The target is a DUF2642 domain-containing protein from Bacillales.

Target sequence: MNYYQVPYHQQAGTQAVTVYPTDPCVVETLQSIIGQCVVIETTRGRIEGIVQGCKPDHVILMNRNKTFFVRICEIVWIMPD

Starting minibinder: SKRDERIEKMADAYEEADANGKTDEVASEAVELAAEMTGKSKSTVARWRRESRKLFLLFFRLNKAKVKAKRQ

Predicted structure:
Amino acid sequence: MNYYQVPYHQQAGTQAVTVYPTDPCVVETLQSIIGQCVVIETTRGRIEGIVQGCKPDHVILMNRNKTFFVRICEIVWIMPD
Amino acid sequence: SKRDERIEKMADAYEEADANGKTDEVASEAVELAAEMTGKSKSTVARWRRESRKLFLLFFRLNKAKVKAKRQ
């Protein structure tokens, strides 16, 4: 998934704007399961951990004292562990 | 596409049912579609729904959001 570019503003009047799929309902639901053990299938493989938080574009997992950031656009599904 | 429309309609129906506490009324259709989408058995998906209603709801919200993003 390569929908984003680093946005910046230039005086040349050309601006690349990448729209992330940000859905308030998805983010809100992910925030409601903070503390839950999950398995996440991503486009690059499977990861598991405890949900620690959610930002507009990614979810934060904890696994064996390491923090992982998973982009929401790369999530295929999430299941209880 | 017709699959994307099915996903969006099922997600809308499931979200409405969840808000009203009536997901059992749409569970068979929702489990069937999720099994098709994930390649898991209906019995496995049904167990997932029973174990975590929030994650099952999230599955449909996530996929609806993806369908909408494709149109943009």

Nothing was measured in the lab: all structures and effects on binding described here are computed predictions.

## Round 1: K40S, E51K, L55H and L58F

Together, K40S, E51K, L55H and L58F scored far below the starting design. In that design, the binder's L55 rested against target I33, V38, I78, M79 and P80, while its L58 met target V26, T29, L30 and I78. The variant had no reliable pose. A polar histidine and a bulky phenylalanine may have suited this largely hydrophobic surface poorly, but no single substitution could be blamed.

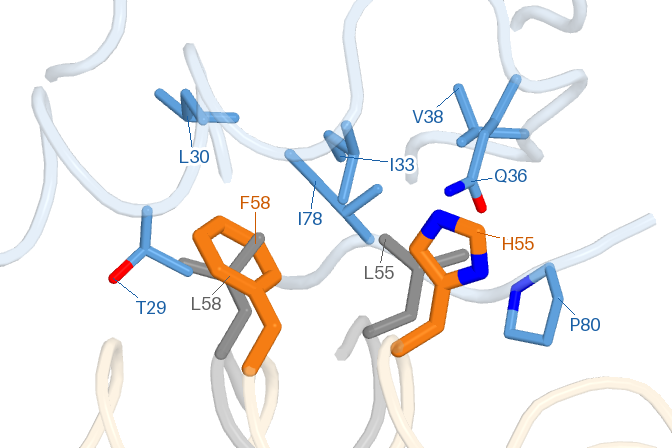
L55H and L58F near target T29, L30, I33, V38, I78 and P80, with old side chains in gray, new ones in orange and target residues in blue. The close-ups each come from a single predicted structure, whose polar contacts are dashed; the text goes by what most predictions agree on, which may be fewer bonds.

## Round 2: K68E

K68E scored about level with the starting design, which remained the current lead. The binder's K68 had no consistent partner on the target. Glutamate brought a negative charge near target D23, but any repulsion apparently mattered little.

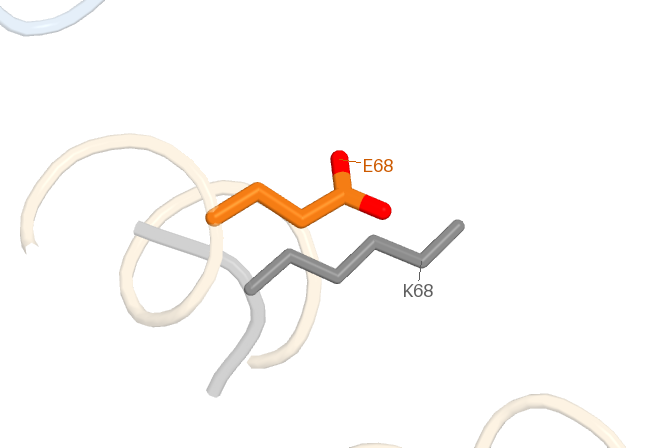
K68E, with no target residue near enough to be drawn.

## Round 3: L58A

L58A was predicted to diminish binding and was dropped. Alanine cannot reach as far as leucine toward target V26, T29, L30 and I78, and the complex could no longer be modelled with confidence. The leucine probably served as a hydrophobic anchor.

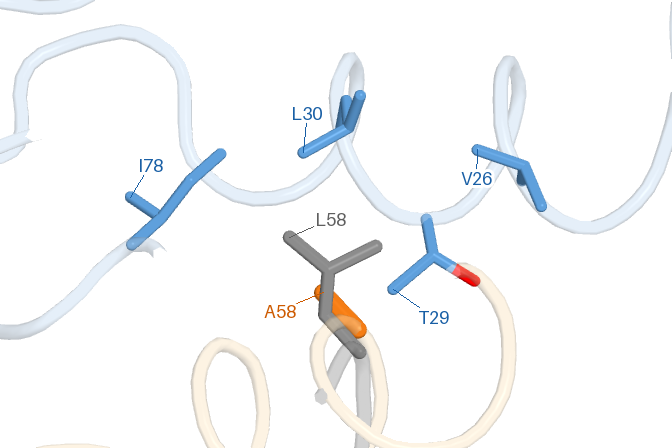
L58A beside target V26, T29, L30 and I78.

## Round 4: E51Q, L55K, F59W and R61P

The combination of E51Q, L55K, F59W and R61P underperformed badly in silico and gave no trustworthy pose. In the current lead, F59 lay against target W77, and R61 touched target C25 and hydrogen-bonded to target T29. Proline cannot make that side-chain bond and tends to disrupt helices, while lysine at binder position 55 would face hydrophobic neighbors. Either could have contributed.

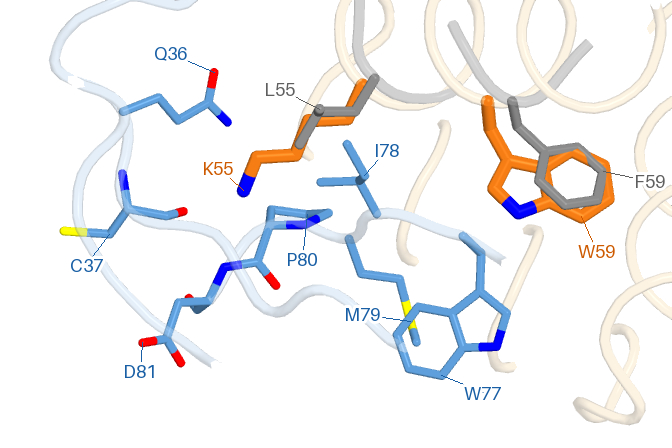
L55K and F59W, laid onto the earlier design's pose, near target Q36, W77, I78, M79 and P80.

## Round 5: K54T, N63Q, K66R and A69R

K54T, N63Q, K66R and A69R were jointly predicted to stabilize the complex, and this variant became the current lead.

All lay in the binder's fourth helix. Where N63 had only grazed target V76, the longer glutamine hydrogen-bonded to its backbone. A69 had lacked a regular partner, whereas arginine packed against target C73 and bonded to its backbone. R66 leaned on target V76 in place of the lysine's bond to the target I75 backbone, and T54 kept the contact with target I33 but not S32. The binder's L62 also picked up target W77. Longer polar side chains reaching exposed backbone may explain the gain, though no substitution was tested alone.

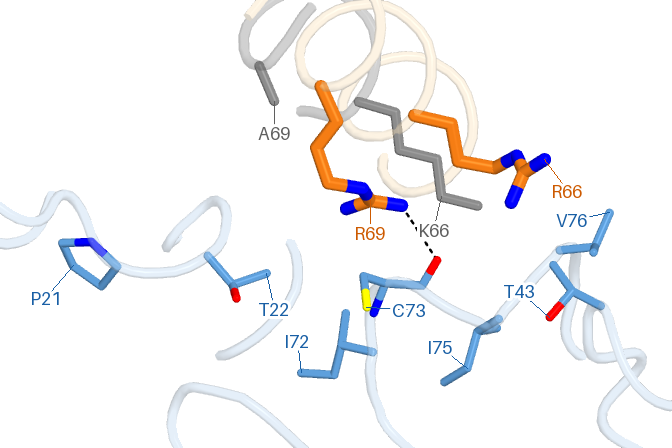
K66R and A69R near target I72, C73, I75 and V76.

## Round 6: L55M

L55M left predicted binding essentially unchanged and was not kept. Methionine preserved the leucine's contacts with target I33, Q36, V38, M79 and P80, though not I78. A flexible hydrophobic side chain of similar size seemed an adequate stand-in.

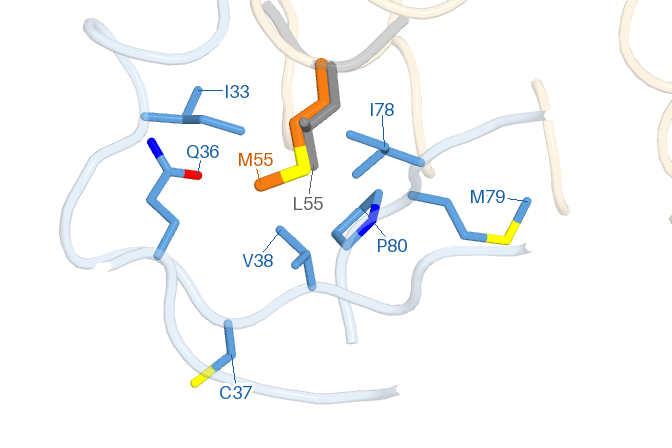
L55M among target I33, Q36, V38, I78, M79 and P80.

## Round 7: T38F, L55N, L58V and L62K

A variant with T38F, L55N, L58V and L62K fell far below the current lead, and its placement on the target was uncertain. The binder's T38 had touched target W77 and M79, and its L62 had packed against target V26, I75, W77 and I78. Making the helix's leucine face more polar and less space-filling was a plausible cause, although the individual effects could not be separated.

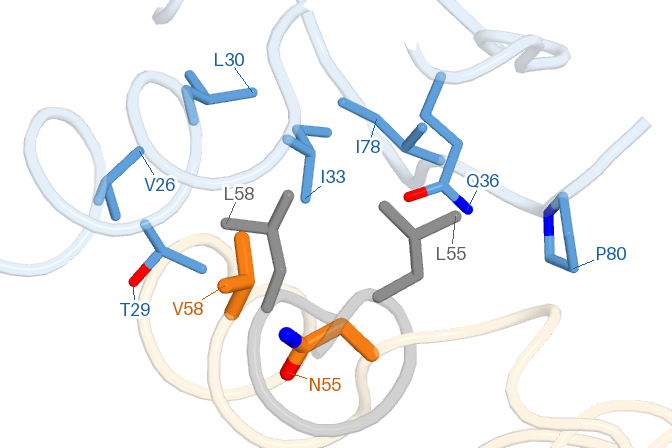
L55N and L58V, laid onto the earlier design's pose, near target V26, L30, I33, I78 and P80.

## Round 8: L55W

With L55W, the design underperformed the current lead in silico. Tryptophan still touched target M79 and P80 but gave up I33, Q36, V38 and I78. Its rigid rings were probably too large for a space that accepted leucine or methionine, so hydrophobicity alone did not seem sufficient.

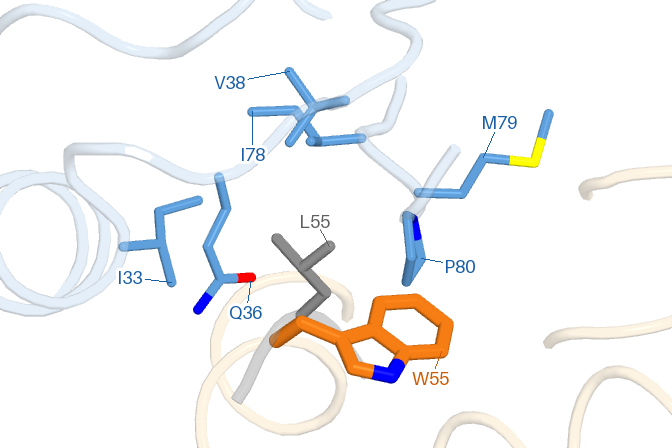
L55W beside target I33, Q36, V38, I78, M79 and P80.

## Round 9: T54E

T54E was predicted to destabilize the complex and was set aside. Threonine had rested on target I33, while glutamate merely brushed target T29. Nearby, the binder's L55 lost target Q36, its L58 lost target I78, and its R61 no longer hydrogen-bonded to target T29. The acidic side chain may have unsettled this whole stretch of helix.

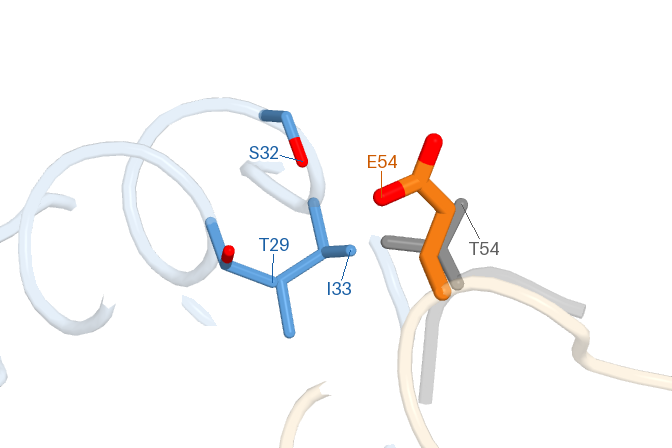
T54E near target T29, S32 and I33.

## Round 10: L62K

On its own, L62K was predicted to diminish binding sharply. The leucine had sat among target V26, I75, W77 and I78, and with lysine no dependable pose emerged. Burying a charge among those nonpolar side chains would likely be costly, and this substitution could have been enough to explain round 7.

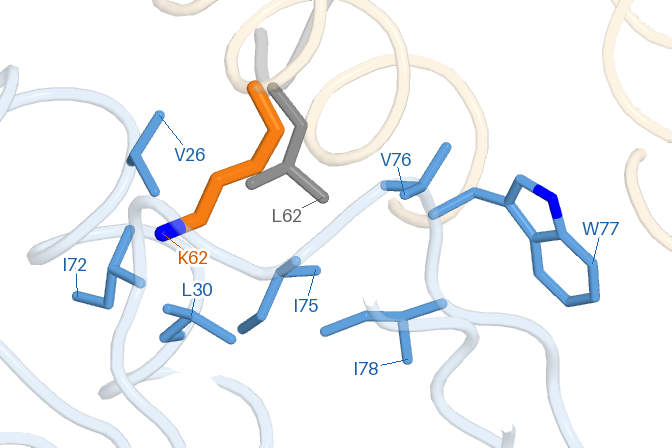
L62K, laid onto the earlier design's pose, among target V26, L30, I75, W77 and I78.

## Round 11: K40R

K40R scored below the current lead. The lysine, in a binder loop, had touched target M79 while sitting near the like charge of target R46. Arginine kept that unfavorable pairing and lost the M79 contact, and the binder's L62 parted from target W77. It apparently cost packing without relieving any repulsion.

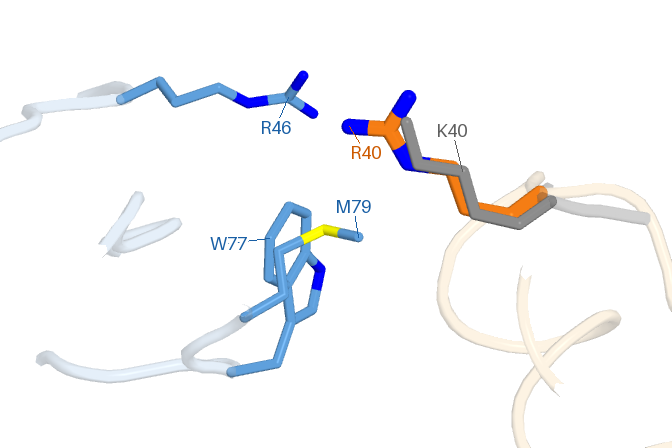
K40R near target R46, W77 and M79.

## Round 12: K40R, L55A, L58W and K68L

Combining K40R, L55A, L58W and K68L was predicted to destabilize the complex severely, and no convincing pose remained. K40R had already fared poorly alone. Here the binder also lost most of the side chain that reached target I33 and V38, and gained a much larger one facing target V26 and L30. A gap beside a bulge might have kept the helix from seating.

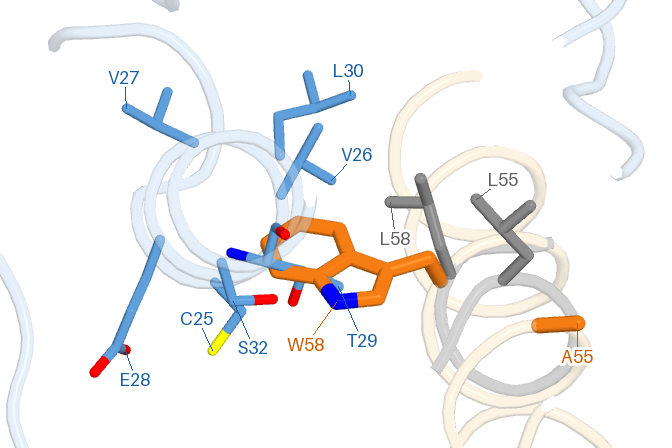
L55A and L58W, laid onto the earlier design's pose, near target C25, V26, T29 and L30.

## Round 13: W48K

W48K was predicted to boost binding and became the current lead. Tryptophan, in the binder's third helix, had packed against target M79 and P80. Lysine retained both contacts and added a hydrogen bond to the P80 backbone, suggesting that its long stem could pack while its tip found a polar partner.

The surroundings shifted too. The binder's V45 and F59 gained target M79, its K40 moved from M79 to target W77, and its L55 lost target Q36 and M79. The benefit may therefore have extended beyond the new bond.

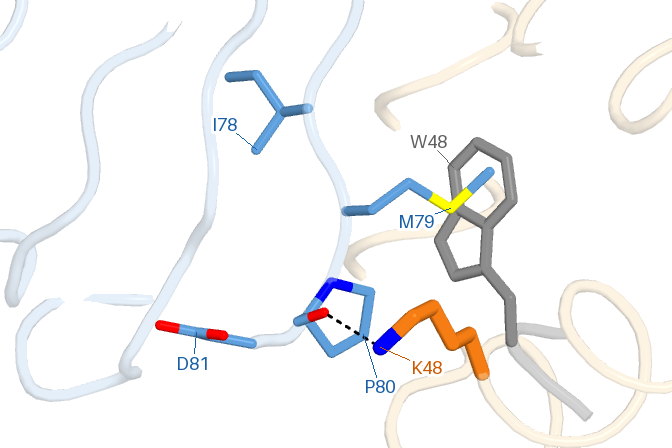
W48K beside target I78, M79, P80 and D81.

## Round 14: T38A

T38A underperformed in silico and was discarded. Like threonine, alanine touched target W77, so the direct contact did not explain the drop. Elsewhere, the binder's V45 and K48 lost target M79 and its S52 lost a hydrogen bond to target Q36. New contacts, including binder L55 with target M79, apparently did not compensate.

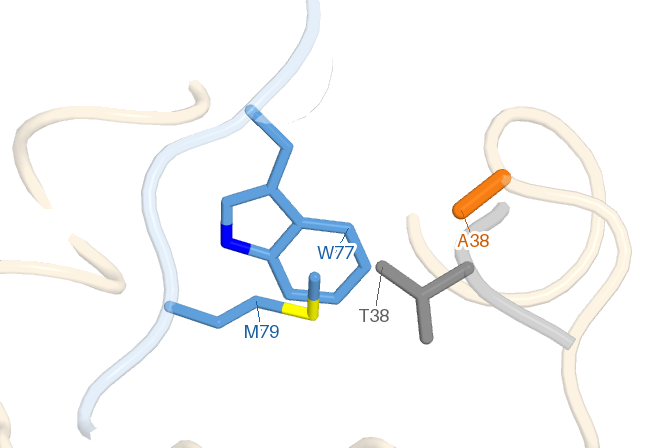
T38A next to target W77 and M79.

## Round 15: T38I, L58M, R61E and R66H

The set of T38I, L58M, R61E and R66H scored well below the current lead, by a large margin. On the binder, E61 lost the arginine's hydrogen bond to target T29 and scarcely reached target C25. H66 stayed against target V76 but lacked the bond to the target I75 backbone that R66 made in the current lead.

Meanwhile, binder M58 added target I78, and binder I38 gained target M79 and a backbone hydrogen bond with target R46. The lost bonds may have outweighed these additions, but their effects were not isolated.

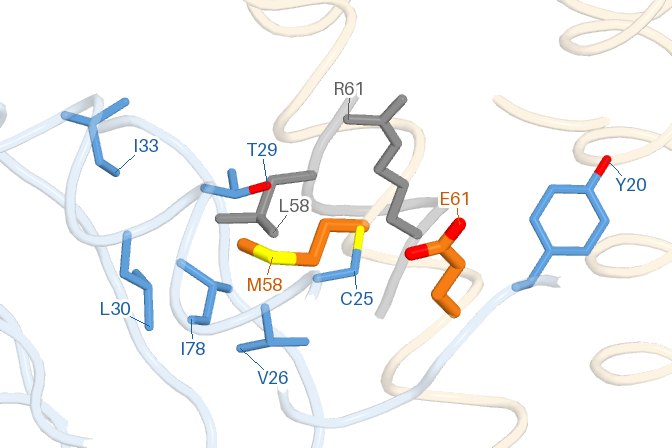
L58M and R61E near target C25, V26, T29, L30 and I78.

## Round 16: L58H

Predicted binding diminished steeply with L58H. The leucine had nestled against target V26, T29 and L30, whereas the histidine variant could not be placed reliably. Together with L58A, this suggested that the site needed both enough bulk and a nonpolar surface.

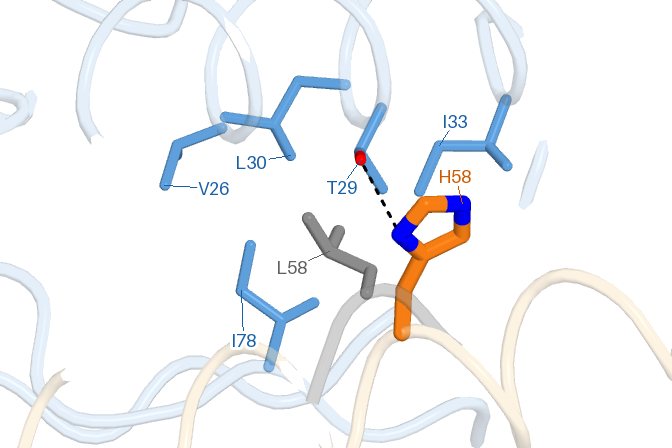
L58H beside target V26, T29, L30, I33 and I78.

## Round 17: R49Y

R49Y outperformed the current lead by a wide margin in silico and was kept. Arginine, in the binder's third helix, had made no lasting contact with the target. Tyrosine packed against target M79 and P80 and hydrogen-bonded to the backbone of target I78. An aromatic ring tipped with a hydroxyl probably suited a strand offering both nonpolar side chains and accessible backbone.

The binder's T38 and K40 also regained target M79, and its S52 met target P80. Binder K48 lost its bond to the P80 backbone, among other small rearrangements.

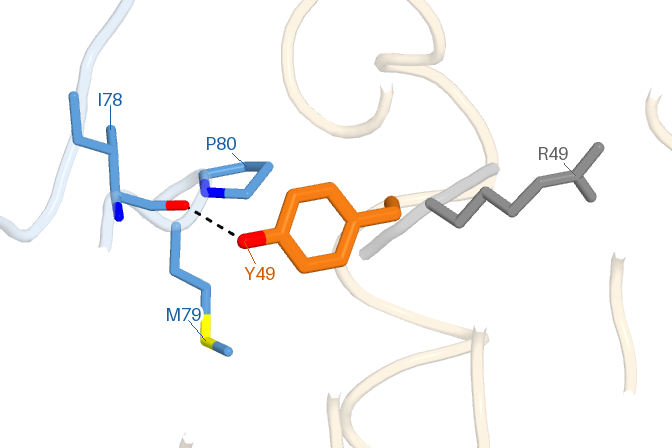
R49Y against target I78, M79 and P80.

## The final design and the target's preferences

The best design came from round 17 and carried W48K, R49Y, K54T, N63Q, K66R and A69R. It scored far above the starting design, with a confidently predicted interface.

Final sequence: SKRDERIEKMADAYEEADANGKTDEVASEAVELAAEMTGKSKSTVARKYRESRTLFLLFFRLQKARVKRKRQ

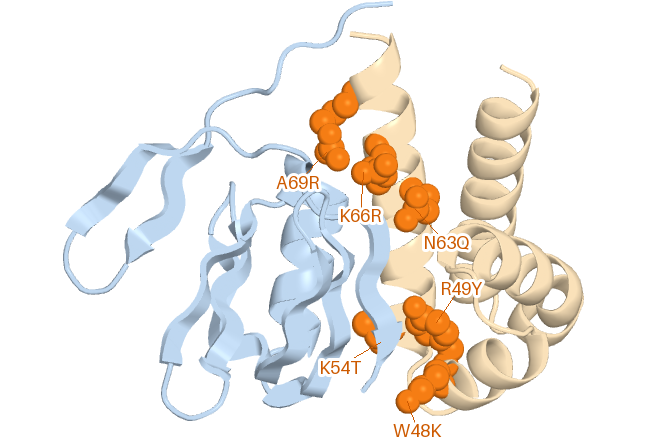
The whole final complex, with the target in pale blue, the binder in pale orange and side chains that differ from the start as orange spheres.

The predictions favored a core of medium-sized hydrophobic side chains on the binder's fourth helix. That meant leucine or methionine at 55 against target I33, V38 and P80, leucine at 58 against target V26, T29, L30 and I78, and leucine at 62 against target I75, W77 and I78. Binder F59 covered target W77 alongside them.

Around this core, the models preferred side chains able to pack and hydrogen-bond. Binder Y49 against target I78 to P80 was the clearest case, and lysine was favored over tryptophan at neighboring position 48. Binder Q63, R66 and R69 lined target C73, I75 and V76, though they were supported only as a group with T54. Binder R61 kept its bond to target T29.

The predictions argued against tryptophan at binder position 55, alanine or histidine at 58, and lysine at 62. They also disfavored alanine at 38, arginine at 40 and glutamate at 54, while reversing the charge at 68 made little difference.